Fitting a minibinder to a Citrobacter Ead/Ea22-like protein

The surface this binder covers has two parts: the edge of a beta strand and, beside it, a largely hydrophobic face built from helices. It belongs to an Ead/Ea22-like family protein from Citrobacter, and the sequence used here may be just one domain of that protein.

The target: MTALNKQALLIENGQLVADTLRHLADNEIDSDYFAITSTNENGTEIDHELVITDYALQAAGTVDELVRALEAAEKRIAEHNFENRLLANADRDIKALRQRIAELEARTVCLPKLPVLGSNAEWYEGFAAGASGMRNECADAIRAAGIGVKGE

The starting design, a 72-residue minibinder: SPGGGLSQRIRVELFDEDDGSITEITFNITLEDDEDDDDPLIRSLTFALIIEQAILGALIIALKIKKLRKQQ

Predicted complex (target, then binder):
């Protein structure tokens, strides 16, 4: 909040500065000479020497460009932050879906145990073969549906 | 680390074409490193805007000094 308020105020003041500079250029009839020397942290000097009206017009244009660049940079940052939130939400959803898929793929079912018969009578052997065949068919159908069969 | 802050020294000279006198204003502009704003482009643009506003202020002051000198 505080940083956003400072930048909005700076943009508003920049617009006023450009307007003031243009007013000075339009209304100043004095051809006084104006020199600006700026020295950066490396000790390098940059000199600008202009009549006041030429300086005022050039500076107004420079301030306008700086204001536009600042506004564009703020807009880009806001768009980037919004896109990052969307990507984070999508990543969270993908991870949740992958976990759900793993849980579903880990599911197994147990089929009933085949009866153990203590007789070898012919009707018992037929029953056991039918039960085994049906159990195998059920197991195959369950595996075809993508579910694990456990408990052989 | 070398670049926590931004600093510029500005010298403004107003030359009076009528009498050859010079009005000079010198000042420093420093923007301290701010931990809650880490975008270098925004920081650079902010610094440039502050400098331009300060130069306008210096120009207005120099013009006022010239006006007051001529009233004497």
């Amino acid at each position: 909040m505080t940083a956003l308020n400072k930048q909005a105020l700076l943009i508003e003041n920049g617009q006023l500065v450009a307007d003031t500079l243009r007013h000075l250029a339009d209304n100043e009839i004095d051809s006084d000479y104006f020199a600006i020397t700026s020295t950066n942290e490396n000790g390098t000097e940059i000199d600008h020497e202009l009549v006041i009206t030429d300086y005022a017009l050039q500076a107004a244009g420079t301030v306008d460009e700086l204001v536009r660049a600042l506004e564009a940079a703020e807009k880009r940052i806001a768009e980037h932050n919004f896109e990052n939130r969307l990507l984070a939400n999508a990543d969270r959803d993908i991870k949740a879906l992958r976990q759900r898929i793993a849980e579903l793929e880990a599911r197994t079912v147990c089929l009933p145990k085949l009866p153990v018969l203590g007789s070898n009578a012919e009707w018992y052997e037929g029953f056991a073969a039918g039960a085994s065949g049906m159990r195998n068919e059920c197991a195959d159908a369950i595996r075809a549906a993508g579910i694990g069969v456990k408990g052989e | 680390s070398p670049g926590g802050g931004l600093s510029q020294r500005i010298r403004v000279e107003l030359f009076d074409e009528d009498d050859g006198s010079i009005t000079e204003i010198t000042f420093n502009i420093t923007l301290e490193d701010d931990e809650d704003d880490d975008d270098p482009l925004i920081r650079s643009l902010t610094f440039a805007l502050i400098i331009e506003q300060a130069i306008l202020g210096a120009l207005i002051i120099a013009l006022k000094i010239k006006k007051l000198r001529k009233q004497q």

Every structure and effect described here comes from computer prediction, with nothing measured. At the start, the binder's first strand pairs with target residues Y33 to T39, while its helix lies across target side chains including L10, V17, L66 and L70. Each mutant is built from the best design so far, the incumbent, and compared with it.

The E13V and I42M mutant is predicted to be less able to bind the target. In the incumbent, strand residue E13 makes a backbone hydrogen bond with target A35, and helix residue I42 rests against target L70, A73, E74 and I77. The mutant cannot be placed reliably on the target. Flexible methionine may fill that patch less well than isoleucine, but either mutation could be responsible.

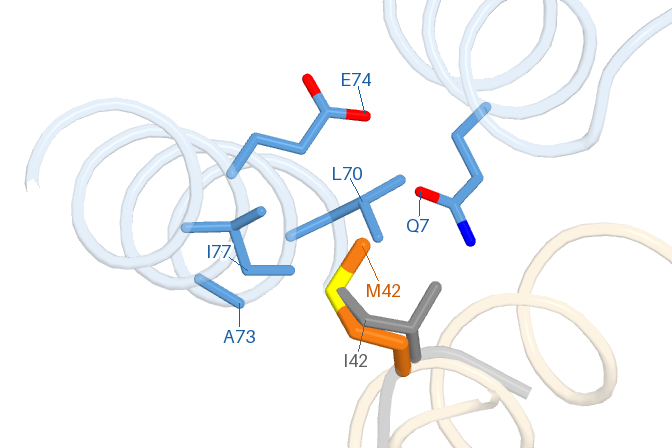
I42M near target L70, A73, E74 and I77, with the old side chain in gray, the new one in orange and target residues in blue. In every panel, a dashed line is a polar contact in that particular model; only those that persist from model to model count as bonds in the text.

With R9S, L45I, Q53Y and L59H, predicted binding falls far short of the incumbent's. Binder R9 pairs with the backbone of target T39. Along the helix, L45 touches target A69 and L70, Q53 touches V17, and L59 touches F34 and Y55. No dependable arrangement emerges for the mutant. Polar histidine in that aromatic patch is one suspect among several.

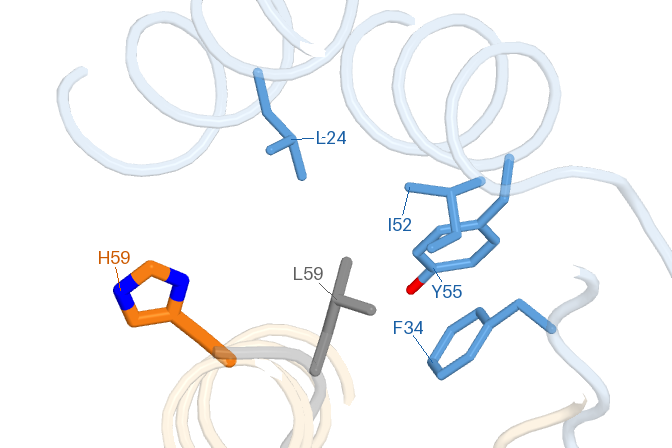
L59H, laid onto the earlier design's pose, with target L24, F34, I52 and Y55.

Relative to the incumbent, the L45I and I50L mutant is predicted to bind better. Isoleucine at 45 keeps leucine's contacts with target A69 and L70 and adds L66. At 50, where isoleucine only grazed target L10, leucine settles against it. Both helix positions stay hydrophobic, so the gain plausibly comes from a closer fit of shapes. Both mutations are carried forward.

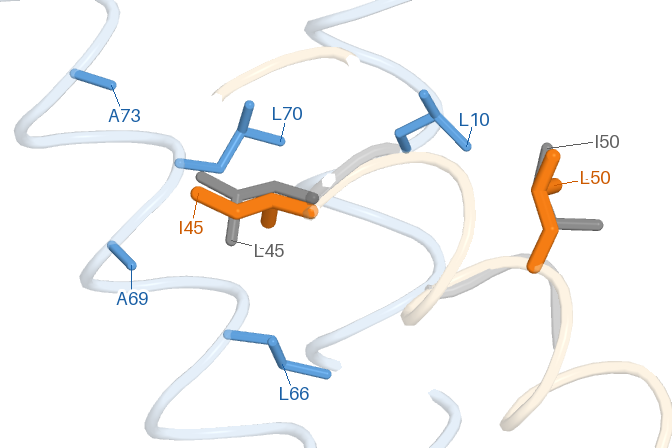
L45I and I50L with target L10, L66, A69, L70 and A73.

The prediction for Q8H, I10L, I42H and I55V places the mutant far below the incumbent. On the binder's strand, Q8 lies against target S38, T39 and N40, and I10 against S38. On its helix, I42 meets target L70, A73 and I77, and I55 meets I36 and Y55. The mutant's position is uncertain, though a polar ring at 42 and a shorter side chain at 55 could both weaken hydrophobic packing.

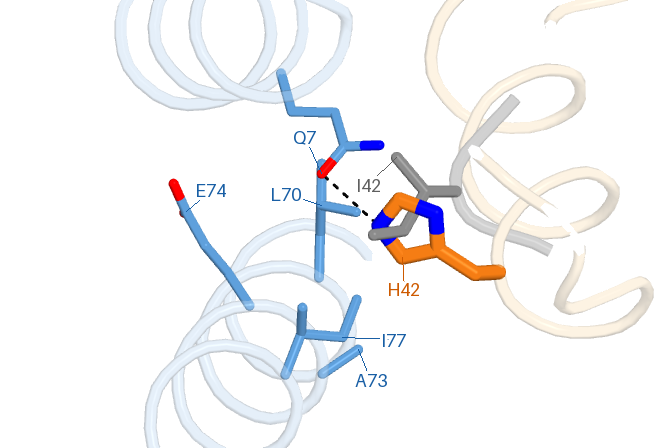
I42H with target Q7, L70, A73, E74 and I77.

If F15V and L56I are made, the binder is expected to bind much worse. Strand residue F15 hydrogen-bonds to the backbone of target Y33 and leans on Y33 and A35, while helix residue L56 spans target V17, T20 and L21. There is no trustworthy model of the new contacts. Isoleucine branches closer to the backbone than leucine and may fit poorly at 56, but its effect cannot be separated from that of F15V.

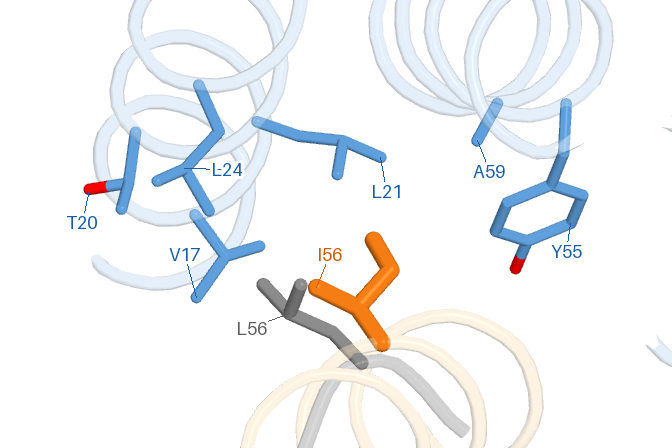
L56I with target V17, T20, L21, L24, Y55 and A59.

Engineered into the incumbent, A48S and L50F tighten predicted binding. The partners of these helix positions do not change: serine at 48 still touches target L66, and phenylalanine at 50 still touches target L10. The larger ring may cover that leucine more fully, although the contacts alone do not explain the gain. Both mutations join the incumbent.

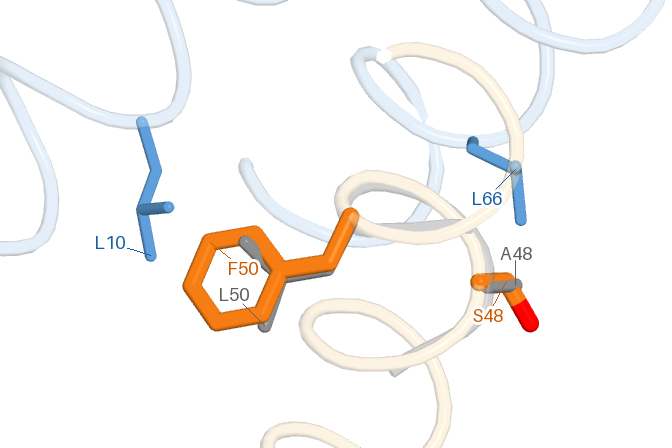
A48S and L50F with target L66 and L10.

The E13T mutant is predicted to be about as able to bind the target as the incumbent. Threonine keeps the hydrogen bond that glutamate made with target A35. That bond joins backbone to backbone, which probably explains why the swap matters so little. The incumbent keeps E13.

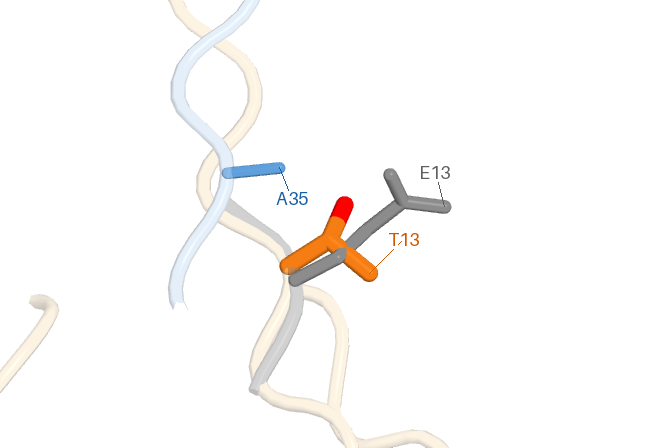
E13T beside target A35.

Modelled binding of the F15Y, E17F, L41Q and I45E mutant badly underperforms the incumbent. Binder F15 pairs with target Y33, loop residue E17 has a backbone hydrogen bond to target D32, and L41 just brushes target A73. The mutant has no convincing placement. I45E looks the most costly on chemical grounds, since it puts a charge where isoleucine met target L66, A69 and L70, but it is not tested alone.

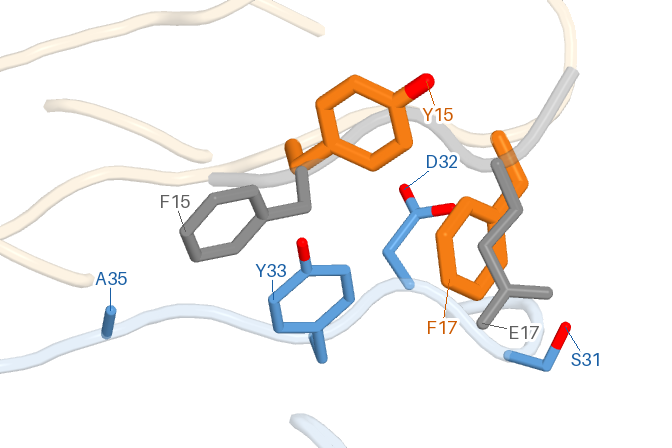
F15Y and E17F with target S31, D32, Y33 and A35.

Compared with the incumbent, the V12L and L59V mutant is expected to bind far worse. V12 on the binder's strand and L59 on its helix both touch target F34, and L59 also reaches target L24, I52 and Y55. The mutant's contacts cannot be read with confidence. Enlarging one side chain while shrinking the other may spoil the fit around F34, even though both remain hydrophobic.

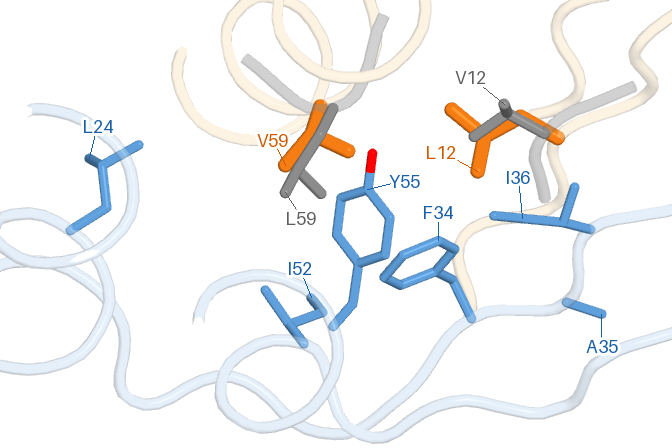
L59V and V12L with target L24, F34, A35, I36, I52 and Y55.

Computation places the F15P mutant above the incumbent. Proline has no backbone NH to donate, and the hydrogen bond to target Y33 disappears, leaving only light contact with Y33 and F34. Binder L14 also loses touch with target I52. In exchange, binder D16 no longer sits close to the like-charged target D32, and binder D34 gains a salt bridge to target K6. Proline may reshape the end of the strand in a way that eases repulsion. It is carried forward.

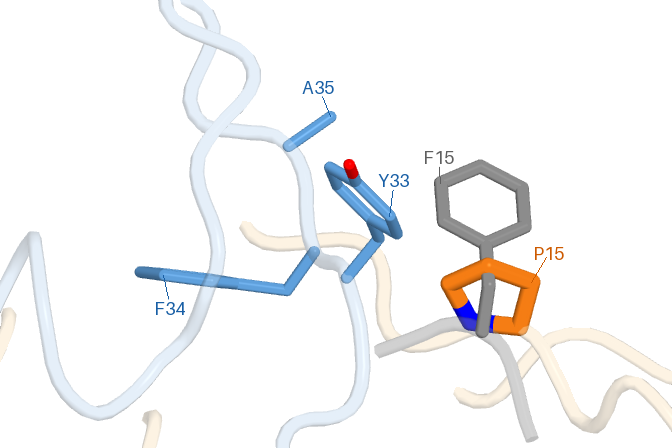
F15P with target Y33, F34 and A35.

If P15I and Q53I are made, binding is expected to be much weaker. Binder P15 only skims target Y33 and F34, whereas helix residue Q53 hydrogen-bonds to target N13 and lies against V17. The mutant finds no reliable position. Isoleucine can supply neither proline's backbone constraint nor glutamine's polar amide, and either loss could matter.

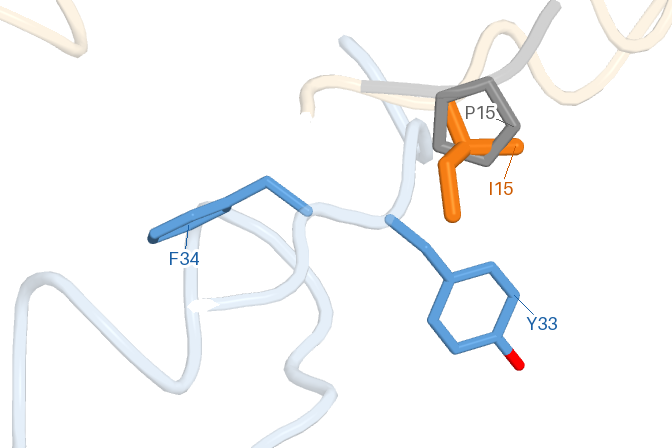
P15I with target Y33 and F34.

Introducing F27M roughly preserves predicted binding. This position is on the binder's second strand, and neither side chain has a lasting contact with the target. Elsewhere, binder Q8 loses its contact with target S38 and the salt bridge from binder D34 to target K6 goes, which suggests that neither is essential. The incumbent stands.

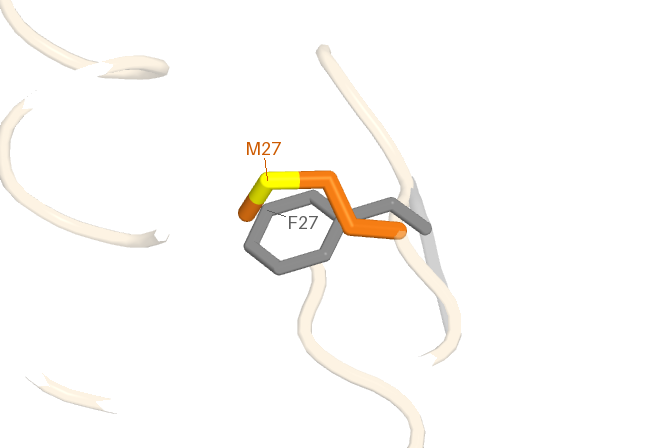
F27M, with no target residue close enough to be drawn.

The K66H mutant is predicted to be far less able to bind the target. Lysine, near the end of the binder's helix, forms a salt bridge with target D32. Histidine is shorter and mostly uncharged, and makes no steady contact. The bridge from binder D34 to target K6 also goes, but F27M lost that without evident harm. This single mutation therefore points to the value of a positive charge that reaches the target's acidic loop.

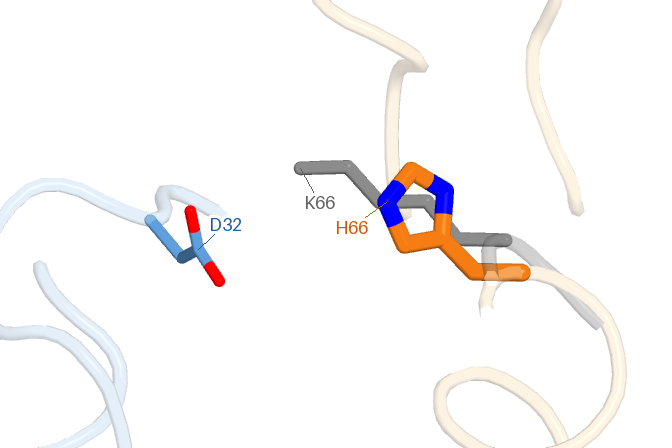
K66H with target D32.

With E13T, L41E, S48A and I60L, predicted binding outperforms the incumbent's. Glutamate at 41 trades leucine's faint contact with target A73 for a salt bridge with target R76. The other positions keep their partners: T13 pairs with target A35, A48 touches L66, and L60 grazes T20. Binder D34 loses its bridge to target K6. The new charge pair is an appealing explanation, and E13T alone made little difference earlier, but the credit belongs to the set. All four are carried forward.

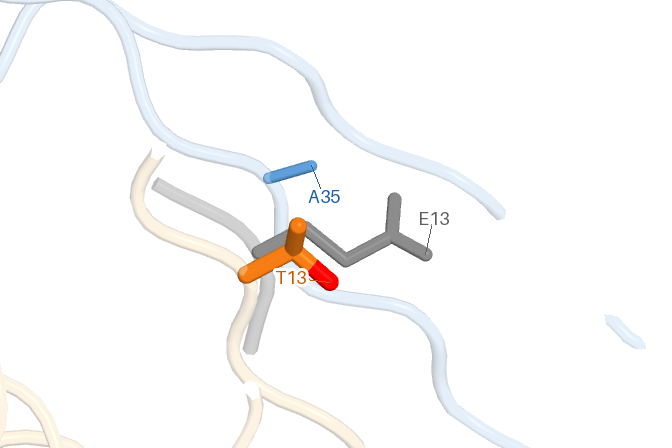
E13T beside target A35.

Relative to the incumbent, the R9L and E52I mutant is predicted to bind much worse. Leucine at 9 keeps the backbone bond to target T39 and adds packing there. Isoleucine at 52 keeps glutamate's contact with target V63, adds T62 and makes a backbone hydrogen bond to Y55. Binder D37 and L49 gain contacts with target A3 and V63 respectively, while binder L56 loses target V17. These mostly added contacts do not explain so large a drop.

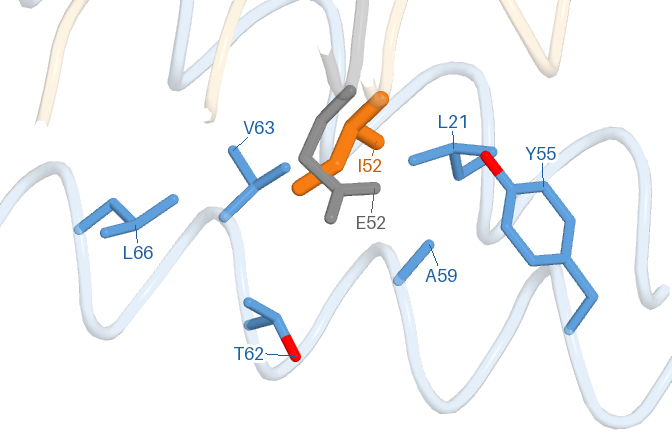
E52I with target L21, Y55, A59, T62, V63 and L66.

The prediction for S7R places it about level with the incumbent. Serine, at the start of the binder's strand, touches target E41 and makes a backbone hydrogen bond to it. Arginine might seem a natural partner for that glutamate, yet it forms no lasting contact. This edge of the interface appears to contribute little, and S7 stays.

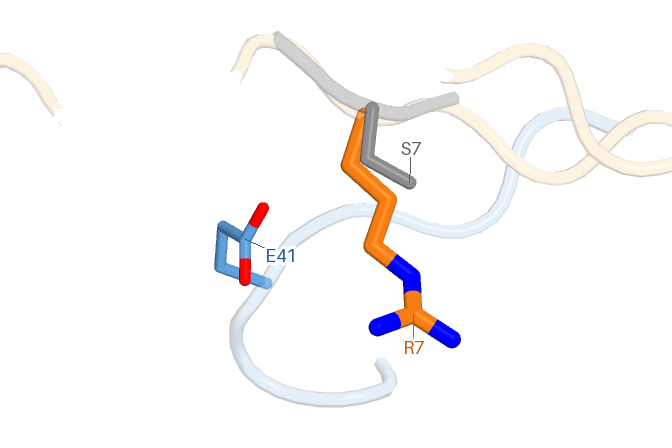
S7R with target E41.

If E35D and F50Y are made, the binder is expected to bind about equally well. Loop position 35 has no steady target contact with either acid. Tyrosine at 50 lies against target L10 as phenylalanine did, suggesting that the ring does the work and the hydroxyl is tolerated. The incumbent is unchanged.

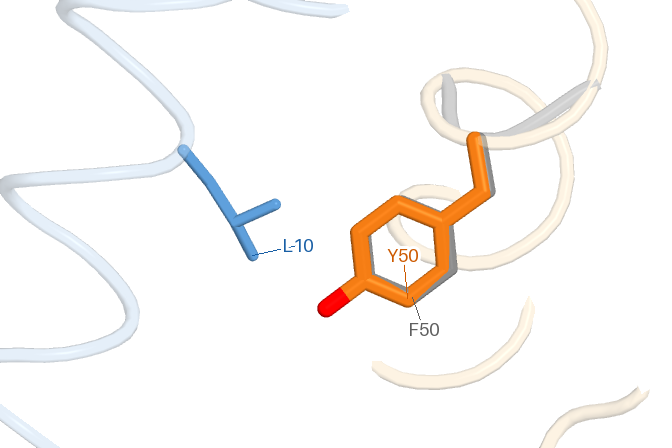
F50Y with target L10.

Engineered into the incumbent, I45L and E52M greatly loosen predicted binding. Leucine at 45 keeps target A69 and L70 but gives up L66, reversing the earlier gain in contact. Methionine at 52 keeps target V63 and adds A59. The lost L66 contact may be to blame, though this is also the second mutant to fare badly with a hydrophobic replacement for binder E52. Neither mutation is adopted.

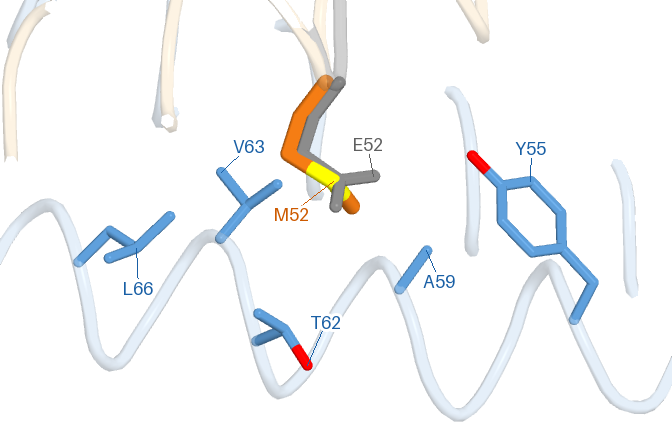
E52M with target Y55, A59, T62, V63 and L66.

The best design overall carries E13T, F15P, L41E, L45I, I50F and I60L, with position 48 back at its original alanine. It has a confidently modelled interface and is predicted to bind far better than the starting design.

Its sequence: SPGGGLSQRIRVTLPDEDDGSITEITFNITLEDDEDDDDPEIRSITFALFIEQAILGALLIALKIKKLRKQQ

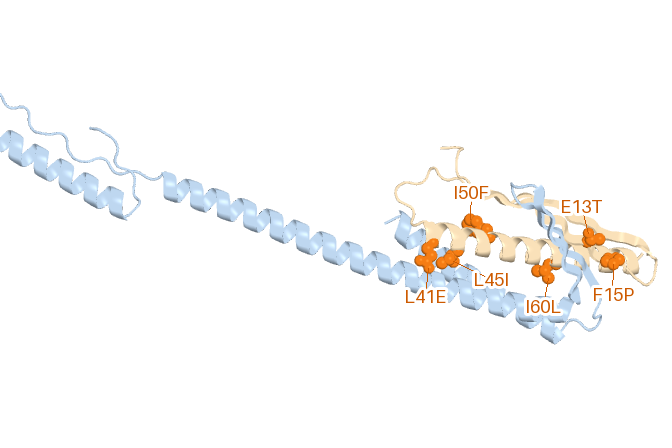
The whole final complex, with the target in pale blue, the binder in pale orange and side chains that differ from the start as orange spheres.

For this target, the predictions favor a strand that pairs through binder positions 9, 11 and 13 with target T39, T37 and A35, with valine at 12 against target F34 and proline at 15. Along the helix, they favor closely fitted hydrophobic side chains: isoleucine at 42 and 45 for the patch around target L70, a small residue at 48 and leucine at 49 for L66, and an aromatic ring at 50 for L10. Farther along, binder I55, L56 and L59 cover target I36, Y55, V17, L21 and F34. The favored charges flank this core, with lysine at 66 facing target D30 and D32 and, less certainly, glutamate at 41 facing target R76.

The clearest thing to avoid is losing that lysine. The predictions also lean against polar or charged residues at binder positions 42, 45 and 59, shorter side chains at 55 and 59, and hydrophobic replacements for E52 and Q53, although these warnings all come from mutants with several mutations. Extra contacts alone do not guarantee better predicted binding.